# A nanobody against a putative pterin-4-alpha-carbinolamine dehydratase

The target is a putative pterin-4-alpha-carbinolamine dehydratase from Actinomycetota, and the binder is a nanobody (VHH).

Target sequence: MAWTKDGETLRRSIEAPDFPTAILIVDRVAEEAEKMNHHPDIDIRWRTLHFALTTHDAGGLTDLDYRLAERIDEIARSHGA

Starting nanobody: EVQLVESGGGVVQPGGSLRLSCAASGFIVSSYIMSWVRQAPGKGPEWVSSISSGRGLLLYADSVKGRFTISRDNSKNTLYLQMNSLRPEDTALYYCARDIIRNGLVIQDYSSQGTLVTVSS

The predicted pose of the binder on its target:
């Protein structure tokens, strides 16, 4: 699955192998988001994760959105997703 | 001077394939977010695909996922769009674009003139 640009928002859905792995991915993404001081919207549907990225105070996409998207992909891949 | 020159458009039957090229000069393609955008007759611009700088995160519109592939060749400083399983709804003027960071925002600053892709029997 690849990221989609929906207006000024980057979106992706990731299906984890199971629910505990989905939660591990969320936890690792949260750690990265805190380090970057840039946070995604996360919707957890059992073992499917829906991510949405934008920079609200900038009114659009910034480099932080693309960097966080890349990190989310790396984290997911390392957990079998 | 920044230039983007696209090629590869044409007429193709439904189910066919085309490969679009966008040769860049005046900048290094891998240093920017590069995009393909299309505009169907009577419609506004529709974003199709992007490849980000560096490692190259790939992004696709839902309407083209699984059929189109964006890539770049850094040795030729060229962006590509491989379009497979083409449908009449893919008929449009296709152009490539470069994005920059301005005041923190990612915005388009240059685009090519476009190459027409027509999918019909």
């Amino acid at each position: 699955m690849a990221w989609t640009k929906d207006g000024e928002t980057l979106r992706r859905s990731i299906e984890a192998p199971d629910f505990p792995t989905a939660i591990l991915i969320v936890d690792r993404v949260a750690e990265e988001a805190e380090k970057m001081n840039h946070h995604p919207d996360i919707d957890i549907r059992w073992r499917t994760l829906h991510f949405a990225l934008t920079t609200h105070d900038a009114g659009g996409l910034t480099d932080l959105d693309y960097r966080l998207a890349e990190r989310i992909d790396e984290i997911a891949r390392s957990h079998g997703a | 001077e920044v230039q983007l020159v696209e090629s590869g458009g044409g007429v193709v039957q439904p189910g066919g394939s085309l490969r679009l090229s966008c040769a860049a000069s005046g900048f290094i393609v891998s240093s920017y977010i590069m995009s393909w955008v299309r505009q169907a007759p009577g419609k506004g611009p529709e974003w199709v695909s992007s490849i980000s700088s560096g490692r190259g995160l790939l992004l696709y519109a839902d309407s083209v996922k699984g059929r189109f592939t964006i890539s770049r060749d850094n040795s030729k400083n060229t962006l590509y769009l491989q379009m497979n399983s083409l449908r009449p709804e893919d008929t449009a003027l296709y152009y490539c674009a470069r994005d920059i960071i301005r005041n923190g925002l990612v915005i388009q600053d240059y685009s090519s003139q476009g190459t027409l892709v027509t999918v019909s029997s």

The site combines the target's N-terminal segment (Met1 to Lys5) and nearby Leu10, a stretch from Ala58 to Thr62 that is mostly loop, and a helical face bearing Asp63, Tyr66, Ala69, Glu70, Asp73 and Glu74.

All structures and binding outcomes here are computer predictions, not measurements. Numbering is sequential along each chain and follows no antibody scheme. Mutations are always in the nanobody, and each design is built on and compared with the working design, the best so far.

## CDR2 and CDR3 at the target surface

What do S52V and G104H do together?

Result: Predicted affinity falls sharply. Binder Ser52 only grazes target Tyr66, and binder Gly104 lies lightly against target Leu61, Thr62 and Asp63. The mutant cannot be placed reliably. Added bulk may be responsible, but neither mutation is tested alone.

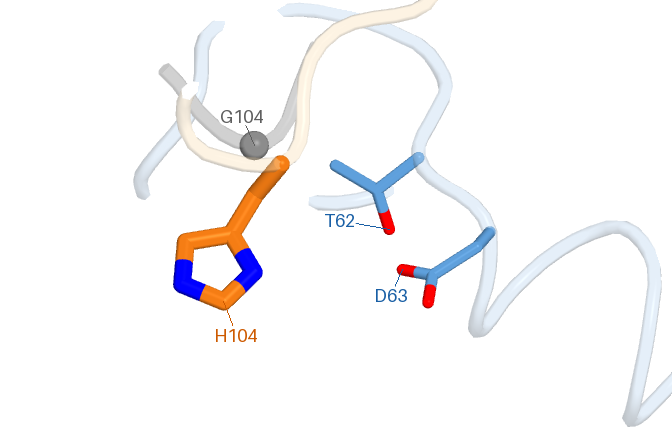
G104H beside target Thr62 and Asp63, with the old side chain in gray, the new one in orange and target residues in blue. The close-ups each come from a single predicted structure, whose polar contacts are dashed; the discussion ignores those that don't recur across predictions.

How does L58M fare?

Result: It is expected to hurt. Binder Leu58 hardly reaches target Ala2 and Trp3, yet with methionine the binding mode becomes uncertain. Such faint contacts do not explain the loss.

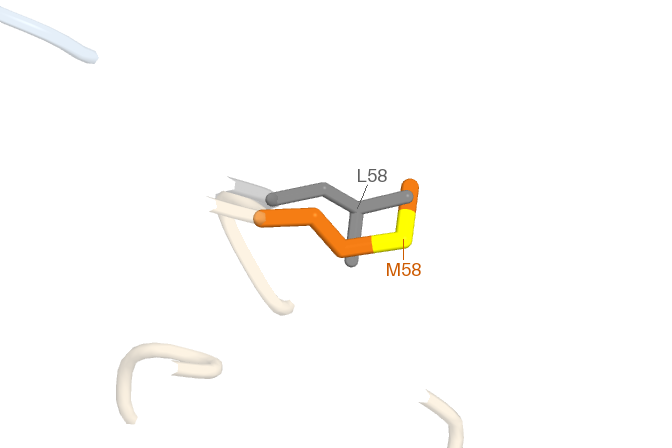
L58M, with no target residue near enough to draw.

What happens with L105Y?

Result: It is computed to be strongly unfavorable. Binder Leu105 rests against target Ala58 and Gly60, and the tyrosine version has no dependable pose. These small residues offer a surface close to the backbone, which may fit leucine better than a long, rigid ring.

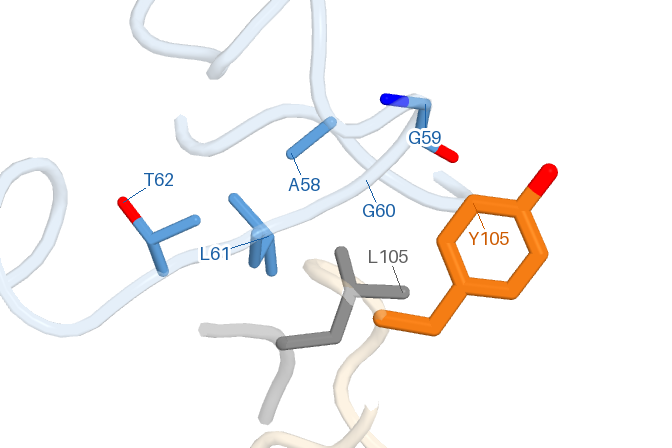
L105Y laid onto the earlier design's pose, with target Ala58 through Thr62.

What is the effect of L59V?

Result: Predicted affinity falls. Binder Leu59 lies against the aromatic rings of target Trp3 and Tyr66. With valine, no convincing complex emerges, perhaps because a shorter, beta-branched side chain fills that space less well.

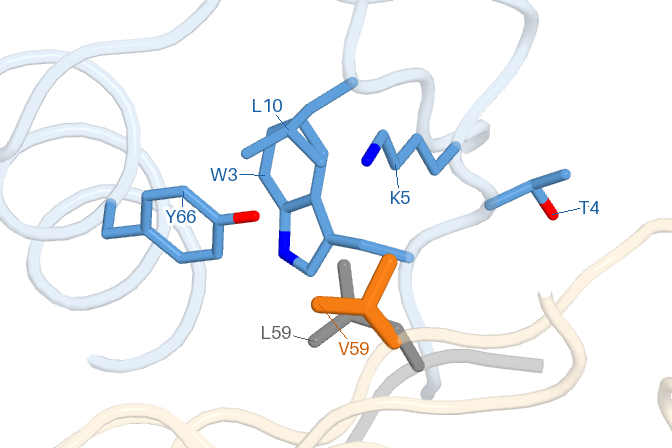
L59V among target Trp3, Thr4, Lys5, Leu10 and Tyr66.

What if S52V is paired with G104Y?

Result: The pair is expected to hurt badly. Light contacts with target Tyr66 and Leu61 through Asp63 give way to an uncertain placement. The valine, the new ring or both could be at fault.

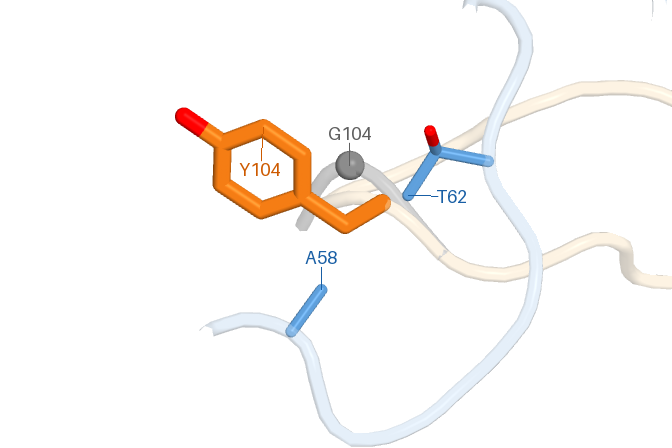
G104Y near target Ala58 and Thr62.

## The acidic helix and the aromatic patch

How does R55K compare?

Result: Predicted affinity rises, and this becomes the working design. Binder Arg55 leans on target Glu70 and forms a salt bridge with target Glu74. Lysine keeps the bridge, here without the Glu70 packing. Its compact positive group may suit this acidic face, though the contacts alone do not explain the gain.

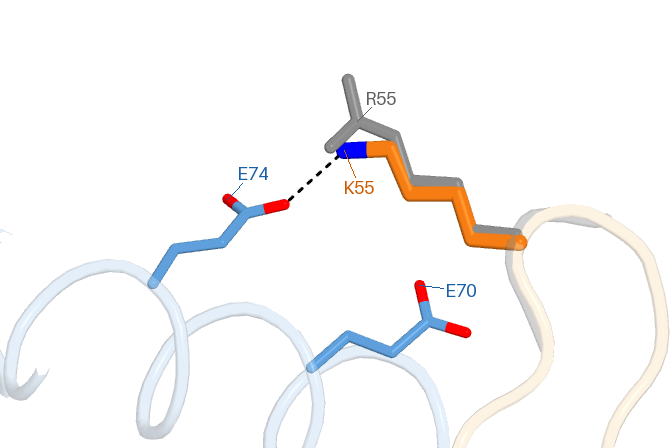
R55K with target Glu70 and Glu74.

What does I101V do?

Result: Predicted affinity is about unchanged, and the working design keeps Ile101. The binder's isoleucine sits against target Asp63, while valine, one carbon smaller, only brushes it. Close packing here seems to contribute little.

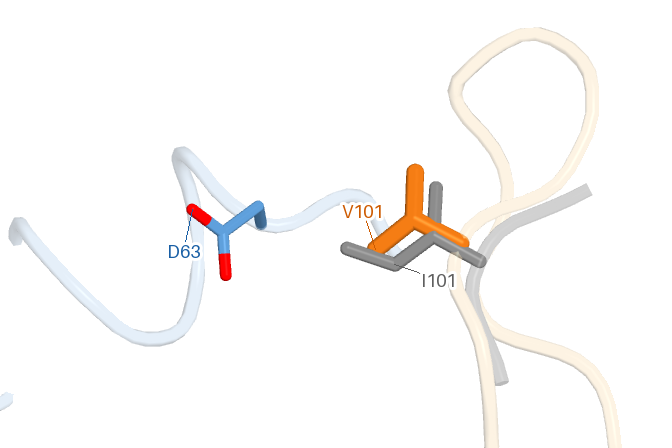
I101V next to target Asp63.

What follows from L59H?

Result: Predicted affinity falls steeply. In the working design, binder Leu59 nestles among target Trp3, Leu10 and Tyr66. Histidine leaves the complex poorly defined, plausibly because a polar ring is a bad match for this hydrophobic cluster.

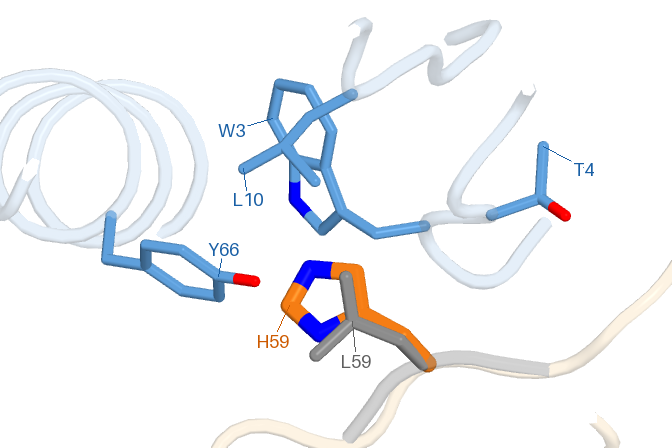
L59H laid onto the earlier design's pose, with target Trp3, Thr4, Leu10 and Tyr66.

How does the interface respond to I33F?

Result: The mutation is computed to be very unfavorable. Binder Ile33, in CDR1, presses against target Tyr66, and no reliable arrangement is found with phenylalanine. Both side chains are hydrophobic, so size or shape probably matters.

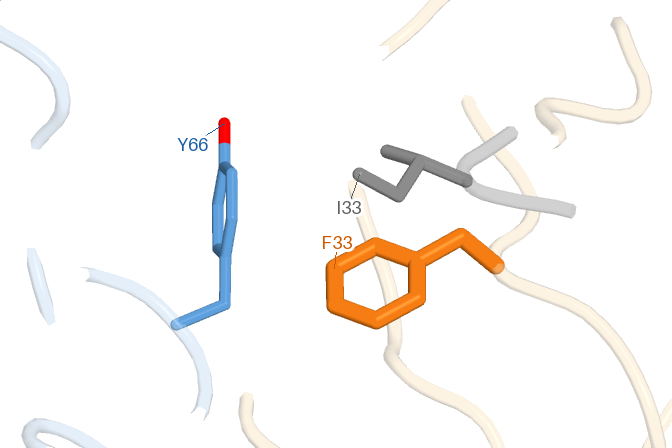
I33F beside target Tyr66.

What about I33V with G104L?

Result: Predicted affinity falls a long way, and the nanobody's position becomes uncertain. Valine may weaken the contact with target Tyr66, or leucine may fit poorly where glycine skims target Leu61 through Asp63. The two effects cannot be separated.

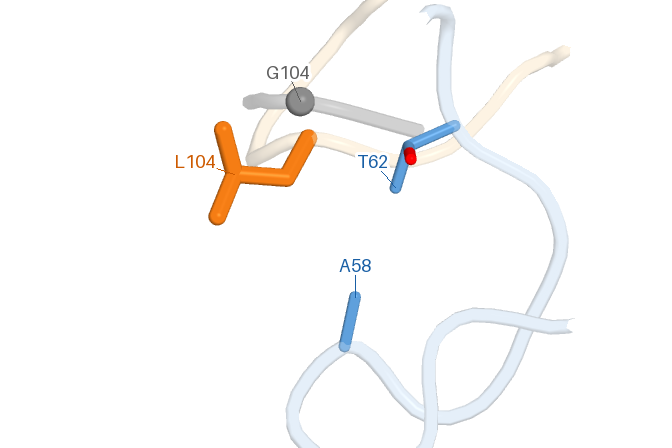
G104L near target Ala58 and Thr62.

## The rim and its neighbors

What does G104E do?

Result: It is expected to help, and it joins R55K in the working design. Like glycine, binder Glu104 makes only glancing contact with target Leu61, Thr62 and Asp63, so no new interaction explains the gain. An effect on loop flexibility or charge is possible. The position evidently has room for some side chains.

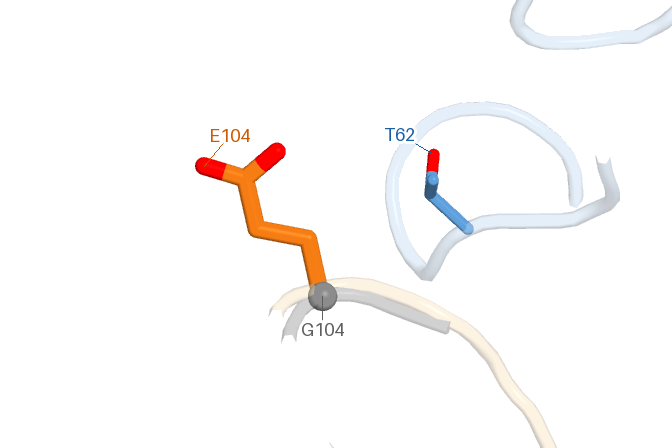
G104E beside target Thr62.

How does L58M fare with Lys55 and Glu104 in the binder?

Result: It is computed to be strongly unfavorable. This time the complex can be modelled, and methionine grazes target Ala2 and Trp3 just as leucine does. The contacts offer no explanation, although leucine might support the shape of the binder's own strand.

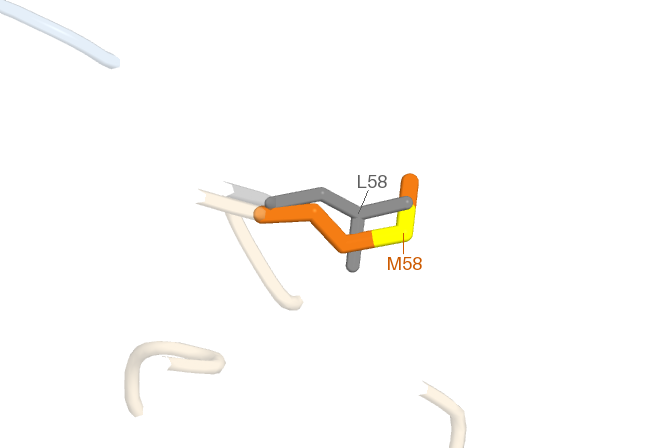
L58M, with no target residue within drawing range.

What is the effect of R102K?

Result: Predicted affinity stays about level, so binder Arg102 is retained. Neither side chain makes a lasting contact with the target, and the positive charge is conserved, which fits a neutral outcome.

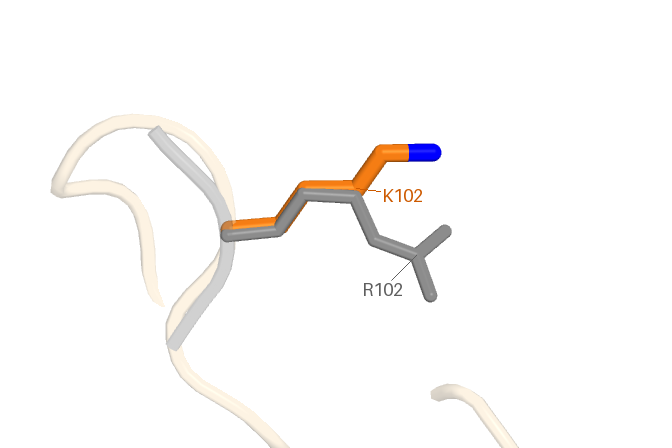
R102K, with no target residue close enough to show.

What happens with I33N?

Result: It is expected to hurt greatly. Binder Ile33 offers target Tyr66 a nonpolar surface, whereas asparagine brings a polar amide and yields no trustworthy pose. Taken with I33F, this suggests that the position needs both hydrophobicity and a particular shape.

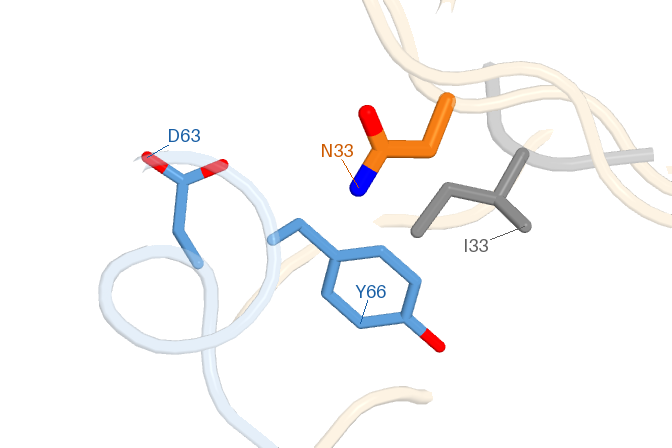
I33N with target Asp63 and Tyr66.

What if L58M is combined with the reversion E104G?

Result: Predicted affinity falls sharply. Binder position 58 keeps its faint contacts with target Ala2 and Trp3, as does position 104 with target Leu61 through Asp63. The contacts reveal no cause, but the outcome agrees with the single mutations, which favor leucine and glutamate respectively.

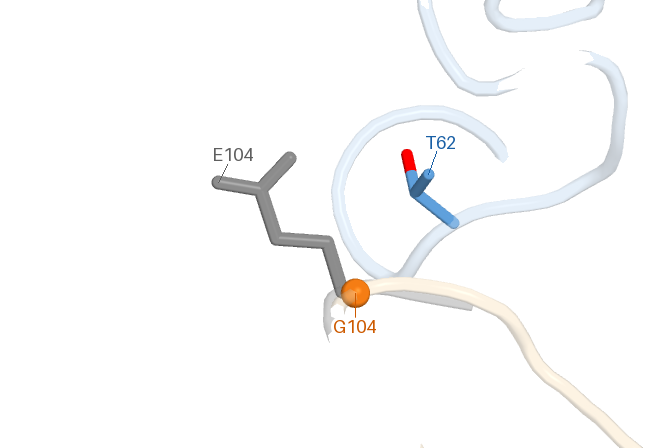
E104G beside target Thr62.

## Around target Tyr66

What do S52T and Q108E do together?

Result: The pair is computed to be favorable, and both enter the working design. In the preceding working design, binder Ser52 hydrogen-bonds to target Glu70. Threonine, with its extra methyl group, settles against target Tyr66 instead. Binder position 108 has no persistent target contact before or after. The new packing is a plausible cause, but the added negative charge could also contribute, and neither mutation is isolated.

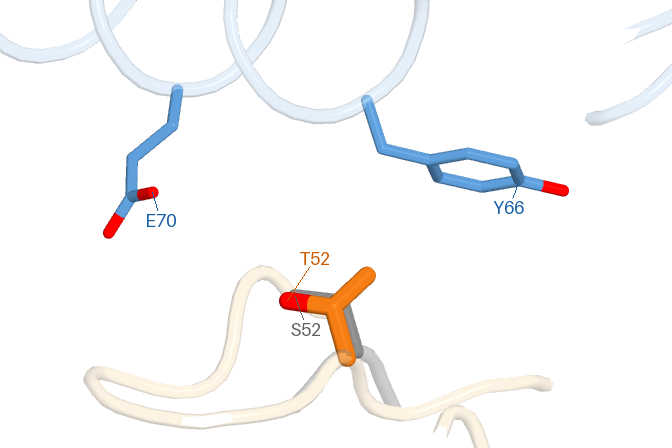
S52T with target Tyr66 and Glu70.

How does L59V behave in this background?

Result: Predicted affinity falls heavily. Valine still meets target Trp3 and Tyr66 but trades target Leu10 for Lys5, and the surrounding contacts shift. Binder Ile33 leaves target Tyr66, while target Thr4 loses its packing with binder Trp47 and its hydrogen bond with the backbone of binder Tyr60.

In exchange, binder Tyr60 gains a backbone hydrogen bond with target Lys5, and binder Asp62 and Lys65 engage target Thr4. These gains apparently do not compensate, which suggests that leucine's reach helps seat the whole interface.

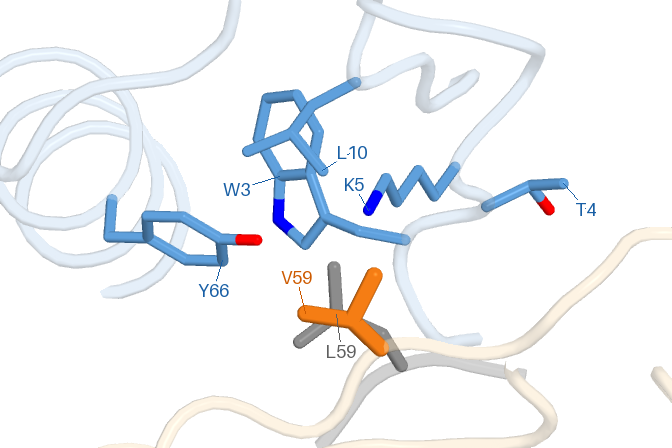
L59V surrounded by target Trp3, Thr4, Lys5, Leu10 and Tyr66.

What comes of E104G with V106I?

Result: The combination is expected to hurt severely. Binder Val106 forms a backbone-to-backbone hydrogen bond with target Leu61 and fits against target Leu61, Thr62 and Tyr66. Binder Glu104 only skims target Ala58 and Leu61 through Asp63. The mutant has no well-defined placement. Isoleucine may crowd a snug site, but the favorable glutamate is also gone, so its share is unknown.

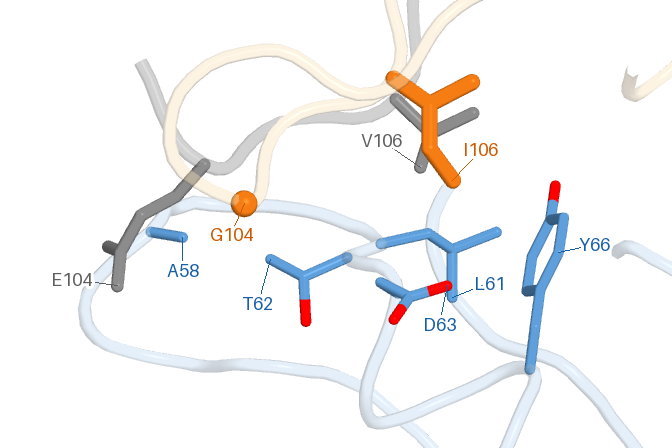
V106I and E104G with target Ala58, Leu61, Thr62, Asp63 and Tyr66.

## The whole interface

The best design carries S52T, R55K, G104E and Q108E. Its predicted binding is far better than that of the starting nanobody, and its interface is modelled with confidence.

Final nanobody: EVQLVESGGGVVQPGGSLRLSCAASGFIVSSYIMSWVRQAPGKGPEWVSSITSGKGLLLYADSVKGRFTISRDNSKNTLYLQMNSLRPEDTALYYCARDIIRNELVIEDYSSQGTLVTVSS

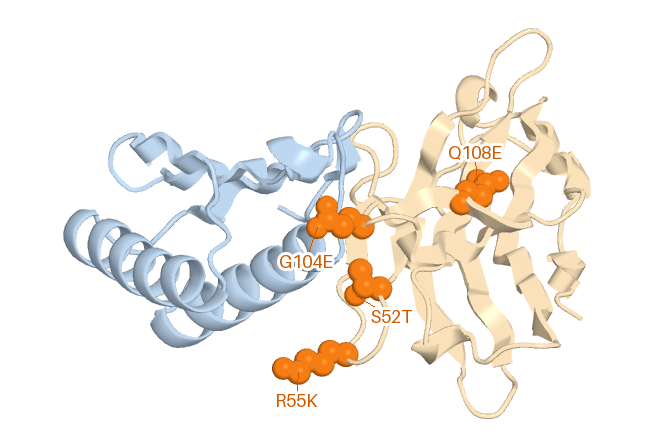
The final complex, with the target in pale blue, the binder in pale orange and side chains that differ from the start as orange spheres.

The predictions favor closely fitted aliphatic side chains around target Trp3 and Tyr66. Binder Leu59 spans both rings and reaches target Leu10, binder Ile33, Thr52 and Val106 gather around target Tyr66, and binder Leu57 covers target Trp3 and Ala69. Backbone hydrogen bonds join binder Tyr60 to target Trp3 and binder Val106 to target Leu61. Binder Trp47 and Lys65 add contacts along the target's N-terminal segment, while binder Leu105 covers target Ala58 and Gly60.

At the acidic helix, the predictions prefer lysine to arginine at binder position 55, where in the final complex it bridges to target Glu74 and also lies against Glu70. They favor glutamate at binder position 104, and Thr52 with Glu108 as a pair. The conservative swaps at binder positions 101 and 102 make little difference.

The predictions argue against a ring or a polar group at binder position 33, a shorter or polar residue at 59, tyrosine at 105 and methionine at 58. S52V, I33V, V106I and histidine, tyrosine or leucine at 104 appear only in unfavorable pairs, so they call for caution even though their individual effects are unknown.